# Reshaping a minibinder against an Actinoplanes DUF3168 protein

A tryptophan, with its broad indole ring, is the most distinctive residue of this site on a DUF3168 domain-containing protein from Actinoplanes. The site is made largely of β-strands and loops, and the binder is an 82-residue miniprotein. Every structure and binding effect described here comes from computation, not measurement.

Target sequence: MITEHAAPVLAALRGIANPALTVSDGPADPQNPPDLPYVVPYISIDVPDAVSFEEAYDKVTCTIAVHSVAGNSDAVRRVADRVLAALLGLRPVIPGRDCSRIRRVDGQPPDWDRSTGRLLVWQVDVFEYETLPG

Starting binder: NKDLPFGVLIIRFDGRVLIFAFPSADEEEMRKILEEAFADDDLDFEEIIKKLEEISEKLSRYDRQVLRAIILRLKRARKRNQ

Computed backbone of the complex, before any changes:
């Protein structure tokens, strides 16, 4: 269920090339942070509560909040643009489900942090797609 | 052996089920915070969100980023449900 919906999104982000973009599996560890720039995708699904223990979802909505992280505002915008290019309009392929195209539905302006002794800037872009049994 | 290593958190509210994927290293702490916040029968959704936002400000930077990402997805799910 969530694994199936997350996989094509992660594959699209990890497929970004020339240059490759680091995709983190979670927020950066402050004691061992990844090299800038990088992205952190937070993925969730939303289903009707009437669904049984068996995996038989009617409509599923998948939400992807992508945090783009860089050392300055210009750099974070460029990373976010690469994320947008990889996800916007993509139609994920999930066996047994009809998928919509991914759309951008929300975002948050850049935020700044100097607590680590250097400037970190990040931006959030929120994407969404839906699936139905097919 | 670990193609998609992530923790899963399930939250039920307003006739919907939200299923979150996030790094397994912080799964137990986030589950506990969310379960305690949603267990309070006296709080409506907006009050729960405010409580979670207040908790996030007191967490380490790592845990705060995780909780804020969860809060964002909760708010998005609420918008769809109106």
């Amino acid at each position: 269920m969530i694994t199936e919906h997350a996989a094509p999104v992660l594959a699209a982000l990890r497929g970004i090339a020339n240059p490759a973009l680091t995709v983190s599996d979670g927020p950066a560890d402050p004691q061992n942070p990844p090299d800038l720039p990088y992205v952190v995708p937070y993925i969730s699904i939303d289903v009707p509560d009437a669904v049984s223990f068996e995996e038989a979802y009617d409509k599923v909505t998948c939400t992807i909040a992508v945090h783009s992280v860089a050392g300055n505002s210009d750099a974070v915008r460029r990373v976010a643009d690469r994320v947008l290019a990889a996800l916007l309009g993509l139609r994920p392929v999930i066996p047994g489900r009809d998928c919509s195209r991914i759309r951008r539905v929300d975002g948050q302006p850049p935020d700044w942090d100097r607590s680590t002794g250097r400037l970190l800037v990040w931006q959030v872009d929120v994407f969404e797609y839906e699936t139905l049994p097919g | 052996n670990k193609d998609l290593p992530f923790g899963v958190l399930i939250i039920r509210f307003d006739g919907r089920v939200l299923i979150f994927a996030f790094p397994s290293a912080d799964e137990e702490e986030m589950r506990k915070i969310l379960e305690e916040a949603f267990a309070d029968d006296d709080l409506d959704f907006e009050e729960i969100i405010k409580k979670l936002e207040e908790i996030s400000e007191k967490l380490s930077r790592y845990d705060r980023q995780v909780l804020r990402a969860i809060i964002l997805r909760l708010k998005r799910a609420r918008k769809r449900n109106q």

All replacements are made in the binder. Each variant is built on the best design so far, the reference, and compared with it.

## Ala25Pro

The predicted verdict on Ala25Pro is an improved binder. The starting design has no reliable docking arrangement, and Pro25, in the binder's first helix, makes no lasting contact with the target. Proline may help by restricting the backbone, but the contacts do not explain the gain. This variant becomes the reference.

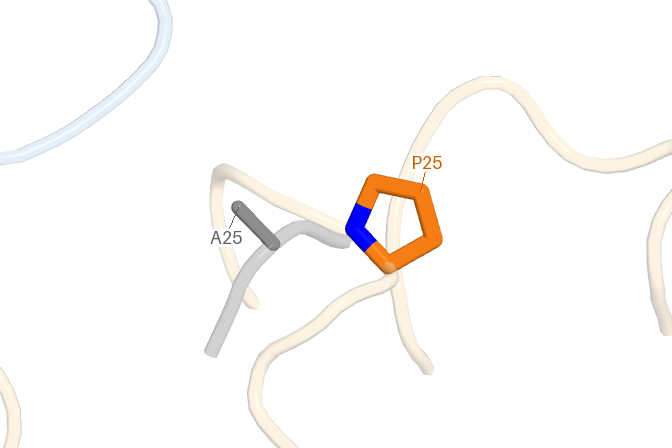
Ala25Pro, with the old binder superposed on the new pose, the old side chain gray and the new one orange; target residues, blue in the close-ups, are too distant to appear here. The close-ups each come from a single predicted structure, whose polar contacts are dashed; the text goes by what most predictions agree on, which may be fewer bonds.

## Ser24Tyr/Tyr62Phe/Arg76Ile

With Ser24Tyr/Tyr62Phe/Arg76Ile, predicted binding is about level with the reference. Position 24 stays out of the interface. In the third helix, Phe62 still lies against the target's Pro27–Pro30 loop but cannot make the tyrosine's hydrogen bond to the Ala28 backbone. Ile76 gives up a salt bridge with target Glu128, escapes the like charge of Arg103 and touches Val126. Gains and losses may cancel, and the reference stays.

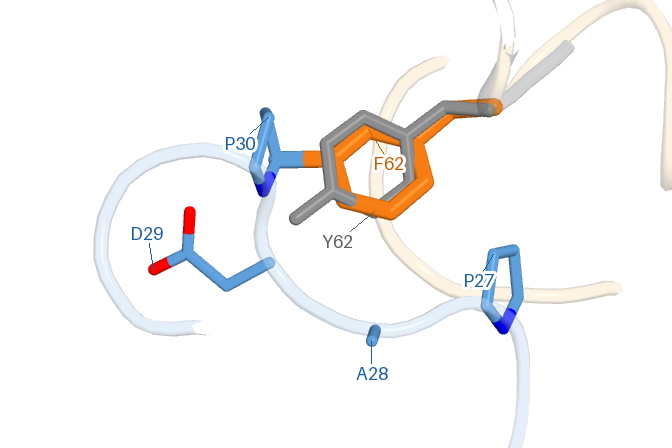
Tyr62Phe beside target Pro27, Ala28, Asp29 and Pro30.

## Gln65Lys/Arg76Lys

The Gln65Lys/Arg76Lys pair reduces predicted affinity and is dropped. Gln65 had only grazed the target's Tyr42, His67 and Trp122, while Arg76 paired with its Glu128. The variant no longer docks convincingly. A charge may be unwelcome among those rings, but neither lysine is tested alone.

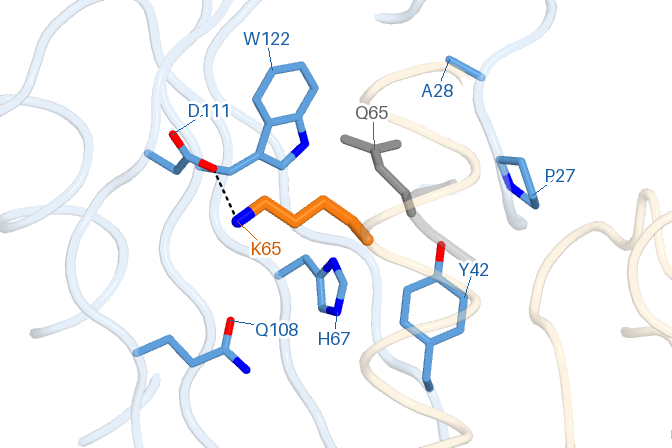
Gln65Lys with nearby target residues, including Tyr42, His67 and Trp122.

## Leu4Ser/Arg61Phe

In the Leu4Ser/Arg61Phe variant, modelled recognition of the target improves, and both replacements are kept. Ser4, in a loop, loses a faint contact with target Thr3. Phe61, in the third helix, meets the same target residues as the arginine did, Asp113, Leu120 and Trp122, and a ring plausibly suits the leucine and indole better. The binder's Arg64 takes over the salt bridge with Asp113, and its Gln65 gains a hydrogen bond to target His67.

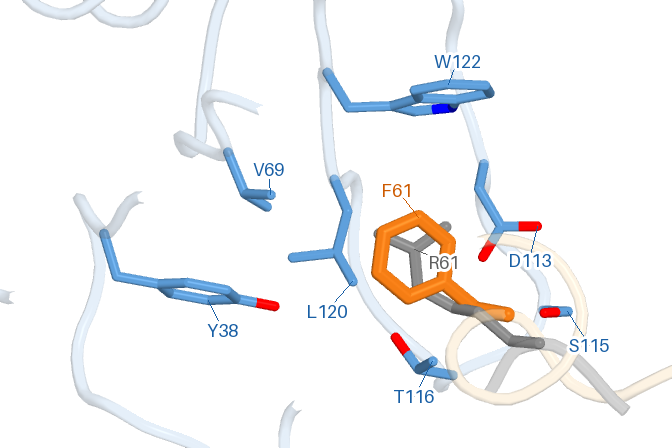
Arg61Phe among target residues including Asp113, Leu120 and Trp122.

## Arg80Glu

Once Arg80Glu is made, the predicted interaction is essentially preserved. This is surprising, because salt bridges with target Asp46 and Glu128 give way to like charges at close range. Perhaps water screens this end of the third helix. The reference keeps Arg80.

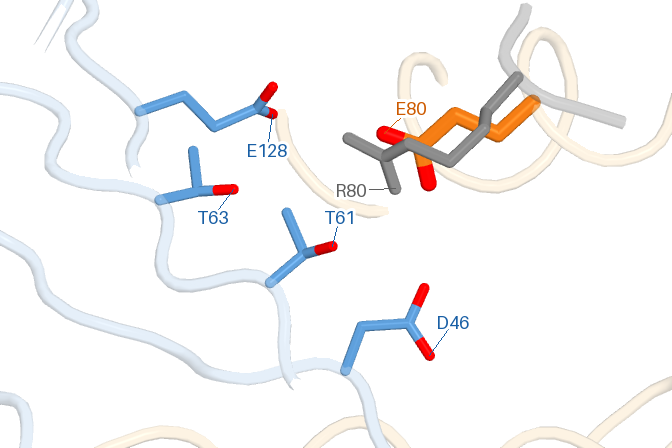
Arg80Glu near target Asp46, Thr61, Thr63 and Glu128.

## Val17Thr/Arg68Ile

Val17Thr/Arg68Ile is computed to be a better binder and becomes the reference. On the binder's second strand, Thr17 keeps the backbone pairing with target Val47 and adds hydrogen bonds to Asp49, against which valine merely rested. In the third helix, Arg68 only brushed target Gln108, whereas Ile68 sits against His67 and Trp122. A hydroxyl by a carboxylate and a hydrocarbon by rings both make sense, and either could account for the gain.

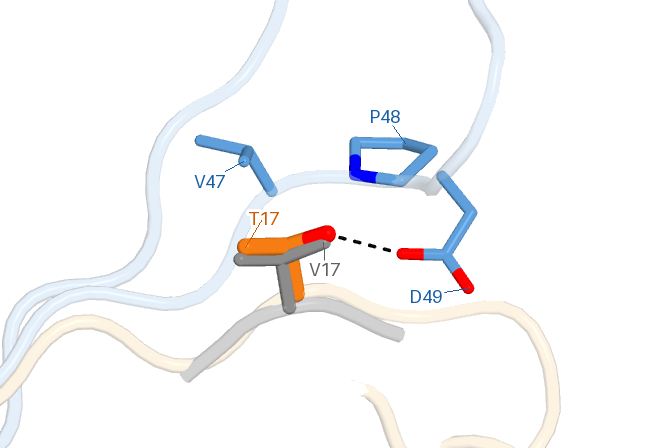
Val17Thr beside target Val47, Pro48 and Asp49.

## Phe22Tyr/Ile68Leu

With Phe22Tyr/Ile68Leu, predicted binding falls below the reference. Tyr22, on the second strand, keeps target Tyr42 and Ile43 and adds Pro27. Leu68 keeps His67 and Trp122 and adds Gln108. The binder's Leu72 does lose target Val124, but the contacts offer no clear explanation. Neither replacement is retained.

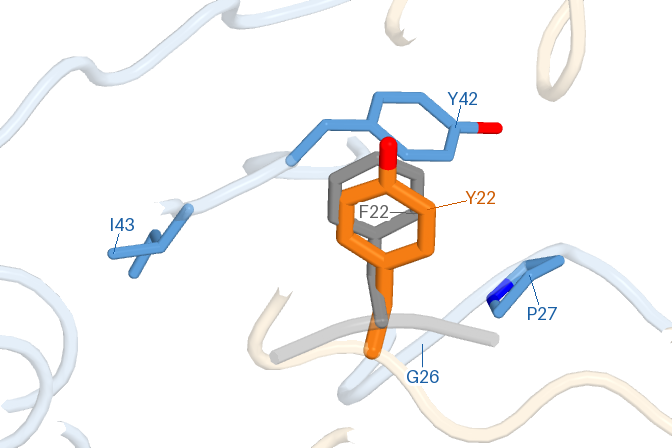
Phe22Tyr near target Gly26, Pro27, Tyr42 and Ile43.

## Asp3Asn/Leu72Phe/Arg73Ala

The Asp3Asn/Leu72Phe/Arg73Ala combination enhances predicted affinity and is carried forward. Loop position 3 makes no lasting contact either way. Leu72 reached only target Val124, but Phe72 spreads over Asp106, Gly107, Gln108, Val124 and Val126; glycine, lacking a side chain, can leave room for a flat ring. Ala73 abandons hydrogen bonds to target Ser44 and Thr63 and a salt bridge with Asp46. The wider packing probably outweighs those losses, though it is not isolated.

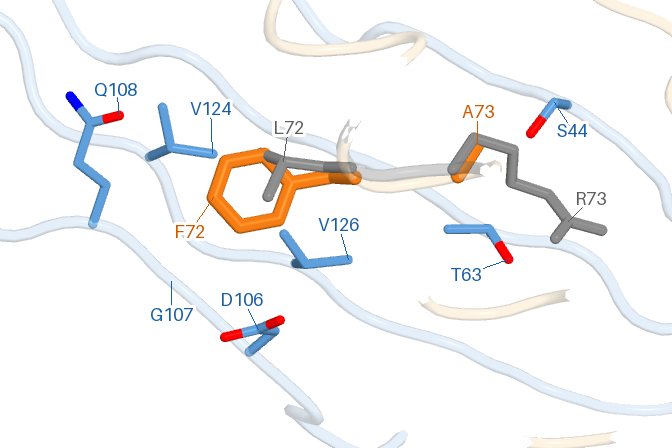
Leu72Phe and Arg73Ala with target residues including Ser44, Thr63, Gly107, Val124 and Val126.

## Ala21Phe

In the Ala21Phe variant, predicted recognition roughly equals that of the reference. This strand position keeps its backbone hydrogen bond to target Ile43 and its contact with Ile2, and the ring also reaches Thr3, Ala6 and Ile43. The extra surface brings no evident benefit, so alanine stays.

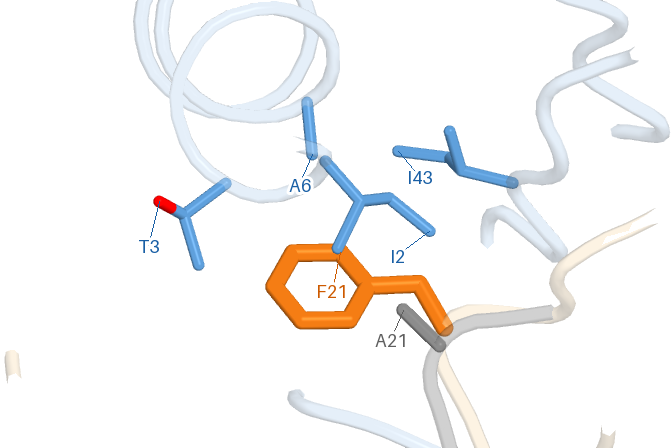
Ala21Phe beside target Ile2, Thr3, Ala6 and Ile43.

## Ala21Ile

With Ala21Ile in place, the modelled interaction is about the same. Isoleucine, like alanine, touches target Ile2 and pairs with the Ile43 backbone. Side-chain size seems to matter little here, and the reference is unchanged.

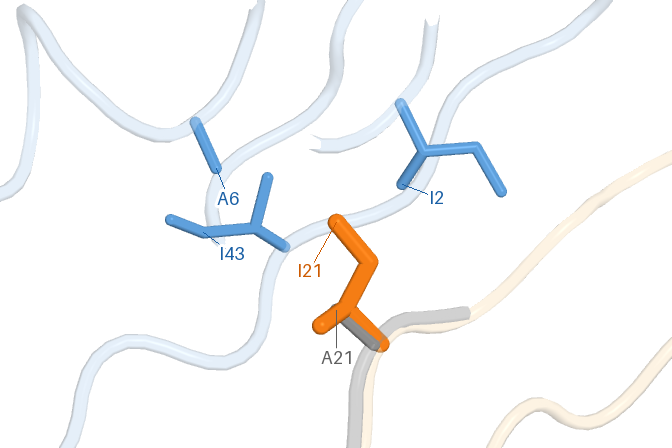
Ala21Ile near target Ile2, Ala6 and Ile43.

## Phe72Arg/Arg80Thr

Phe72Arg/Arg80Thr is predicted to be an impaired binder and is set aside. Arg72 forms a salt bridge with target Asp106 and a hydrogen bond to Gln108, but no longer covers Gly107 or Val126. Thr80 loses the bridges to Asp46 and Glu128, and the binder's Thr17 loses its hydrogen bonds to target Asp49. Since position 80 tolerated even glutamate, the missing ring is the likelier cause.

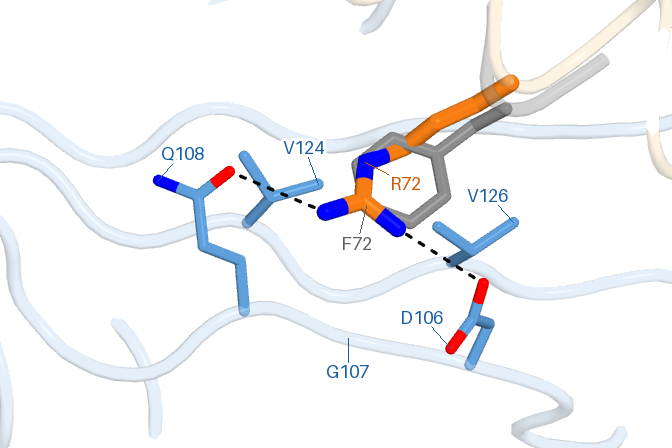
Phe72Arg over target Asp106, Gly107, Gln108, Val124 and Val126.

## Ile19Thr/Phe22Met

With Ile19Thr/Phe22Met, predicted binding rises, giving a new reference. Thr19, on the second strand, retains the contacts with target Ile2 and Ile45 and the backbone pairing with Ile45. Met22 leaves target Tyr42 and only skims Pro27. The binder's Pro23 and Asp26 now settle against Pro27, while its Ala21 loses Ile2 and the hydrogen bond to Ile43. This small rearrangement may be favorable, but no single contact explains the gain.

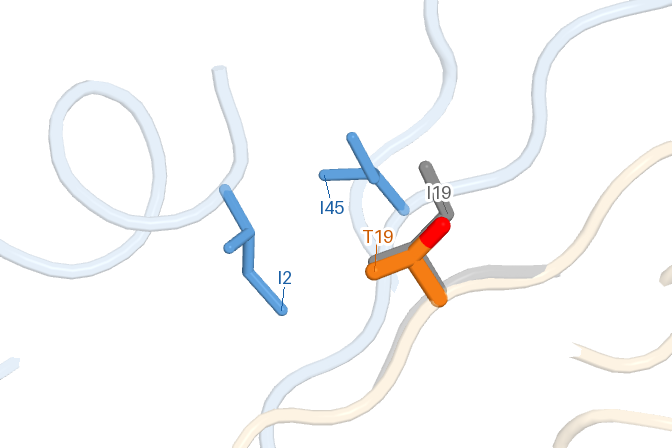
Ile19Thr beside target Ile2 and Ile45.

## Met22Leu

The Met22Leu replacement is neutral for predicted affinity. Leucine, like methionine, makes only glancing contact with target Pro27, consistent with a peripheral position. The binder's Arg12 also loses its salt bridge with target Asp49 at no apparent net cost. Met22 stays.

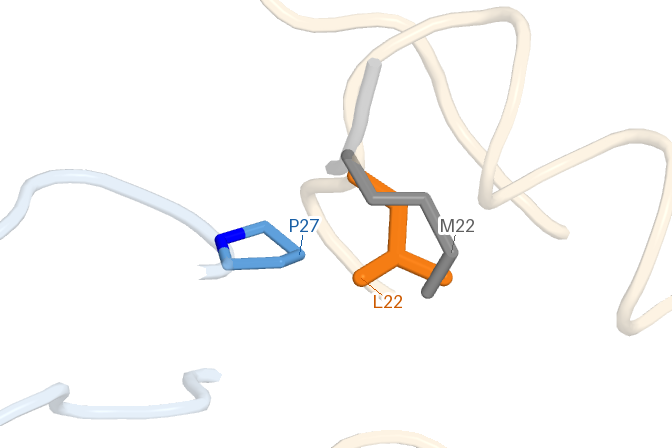
Met22Leu near target Pro27.

## Phe6Trp/Arg76Gln

In the Phe6Trp/Arg76Gln variant, computed recognition matches the reference, which stands. Trp6, on the first strand, reaches target Asp25 and Gly26, where phenylalanine had no lasting contact. Gln76 keeps target Val105, trades the Glu128 salt bridge for a hydrogen bond and removes the like charge near Arg103. Together with the earlier isoleucine, this suggests that position 76 need not be charged.

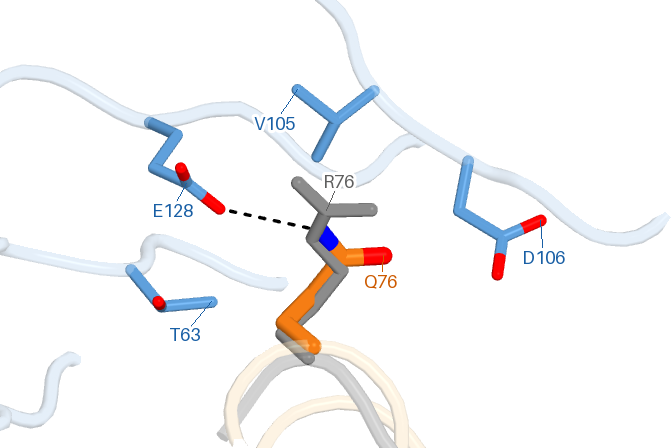
Arg76Gln near target Thr63, Val105, Asp106 and Glu128.

## Phe61Ile/Gln65Met

Once Phe61Ile/Gln65Met is made, the predicted interaction weakens, and the pair is discarded. Ile61 still meets target Asp113, Leu120 and Trp122, but loses Val69 and Thr116, which the ring reaches in the reference. Met65 stays among target Tyr42, His67 and Trp122 and adds Val69. It hydrogen-bonds to His67 through backbone, its side chain lacking glutamine's amide. Either change could be responsible.

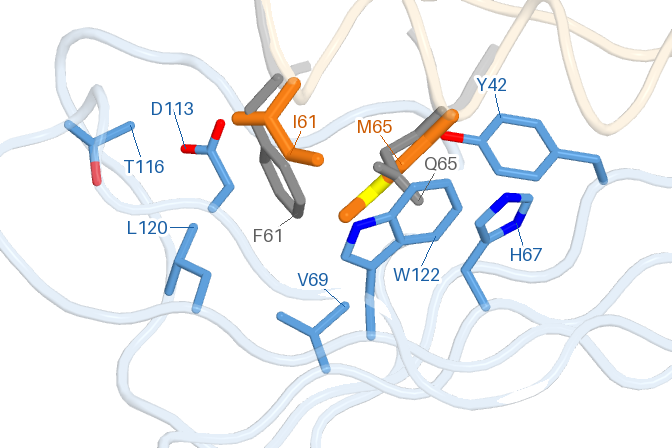
Phe61Ile and Gln65Met among target residues including Tyr42, His67, Val69, Thr116 and Trp122.

## Phe61Met/Gln65Leu

The predicted verdict on Phe61Met/Gln65Leu is a poorer binder, so the reference stands. Met61 keeps target Val69 but loses Thr116. Leu65 loses Tyr42, while retaining His67 and Trp122 and making a backbone hydrogen bond to His67. As in the previous variant, ring and amide disappear together, so their contributions cannot be separated.

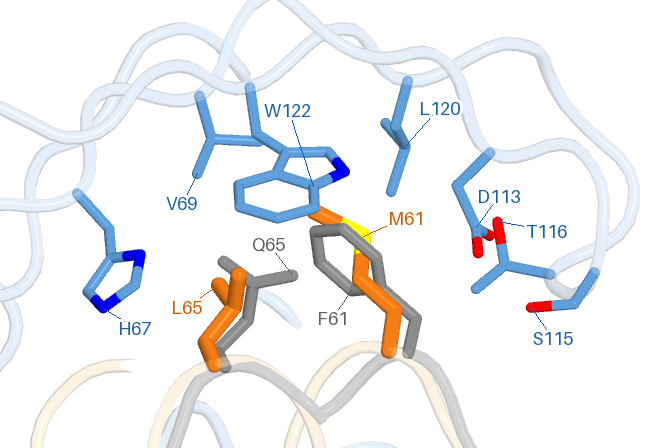
Phe61Met and Gln65Leu among target residues including His67, Val69, Thr116 and Trp122.

## The resulting design and what the target favors

The best design is the Ile19Thr/Phe22Met variant, which also carries Asp3Asn, Leu4Ser, Val17Thr, Ala25Pro, Arg61Phe, Arg68Ile, Leu72Phe and Arg73Ala. It is predicted to bind far better than the start, with a confidently modelled interface.

Final binder: NKNSPFGVLIIRFDGRTLTFAMPSPDEEEMRKILEEAFADDDLDFEEIIKKLEEISEKLSFYDRQVLIAIIFALKRARKRNQ

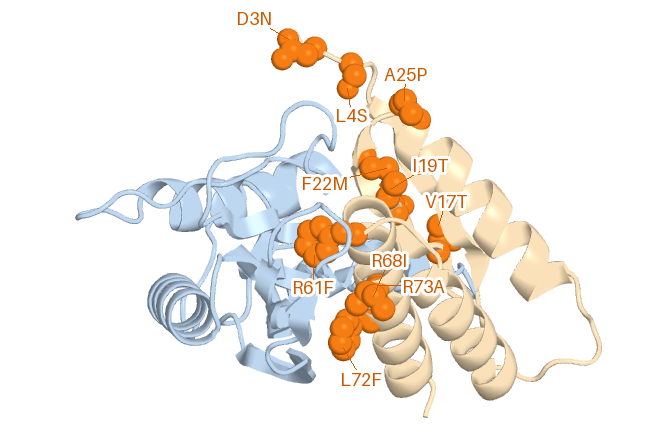
The whole final complex, with the target pale blue, the binder pale orange and the side chains changed from the start as orange spheres.

The predictions favor a binder that pairs a strand with the target's Ile45–Asp49 stretch and lays a helix across the sheet. On that strand, threonine suits position 17, beside target Asp49, and is accommodated at 19. Extra bulk at 21 adds nothing, and methionine or leucine serves at 22. Proline is preferred at 25, away from the contacts.

On the helix, the favored designs surround target Trp122 with Phe61, Gln65 and Ile68, and place Phe72 over Gly107, Val124 and Val126. Binder Tyr62 rests on the target loop around Pro30, and Arg64 pairs with target Asp113. Most of these preferences are inferred from combined replacements. Salt bridges from positions 73, 76 and 80 appear dispensable. The predictions argue against combining aliphatic residues at 61 and 65, against pairing Tyr22 with Leu68, and probably against lysine at 65 or arginine in place of the ring at 72.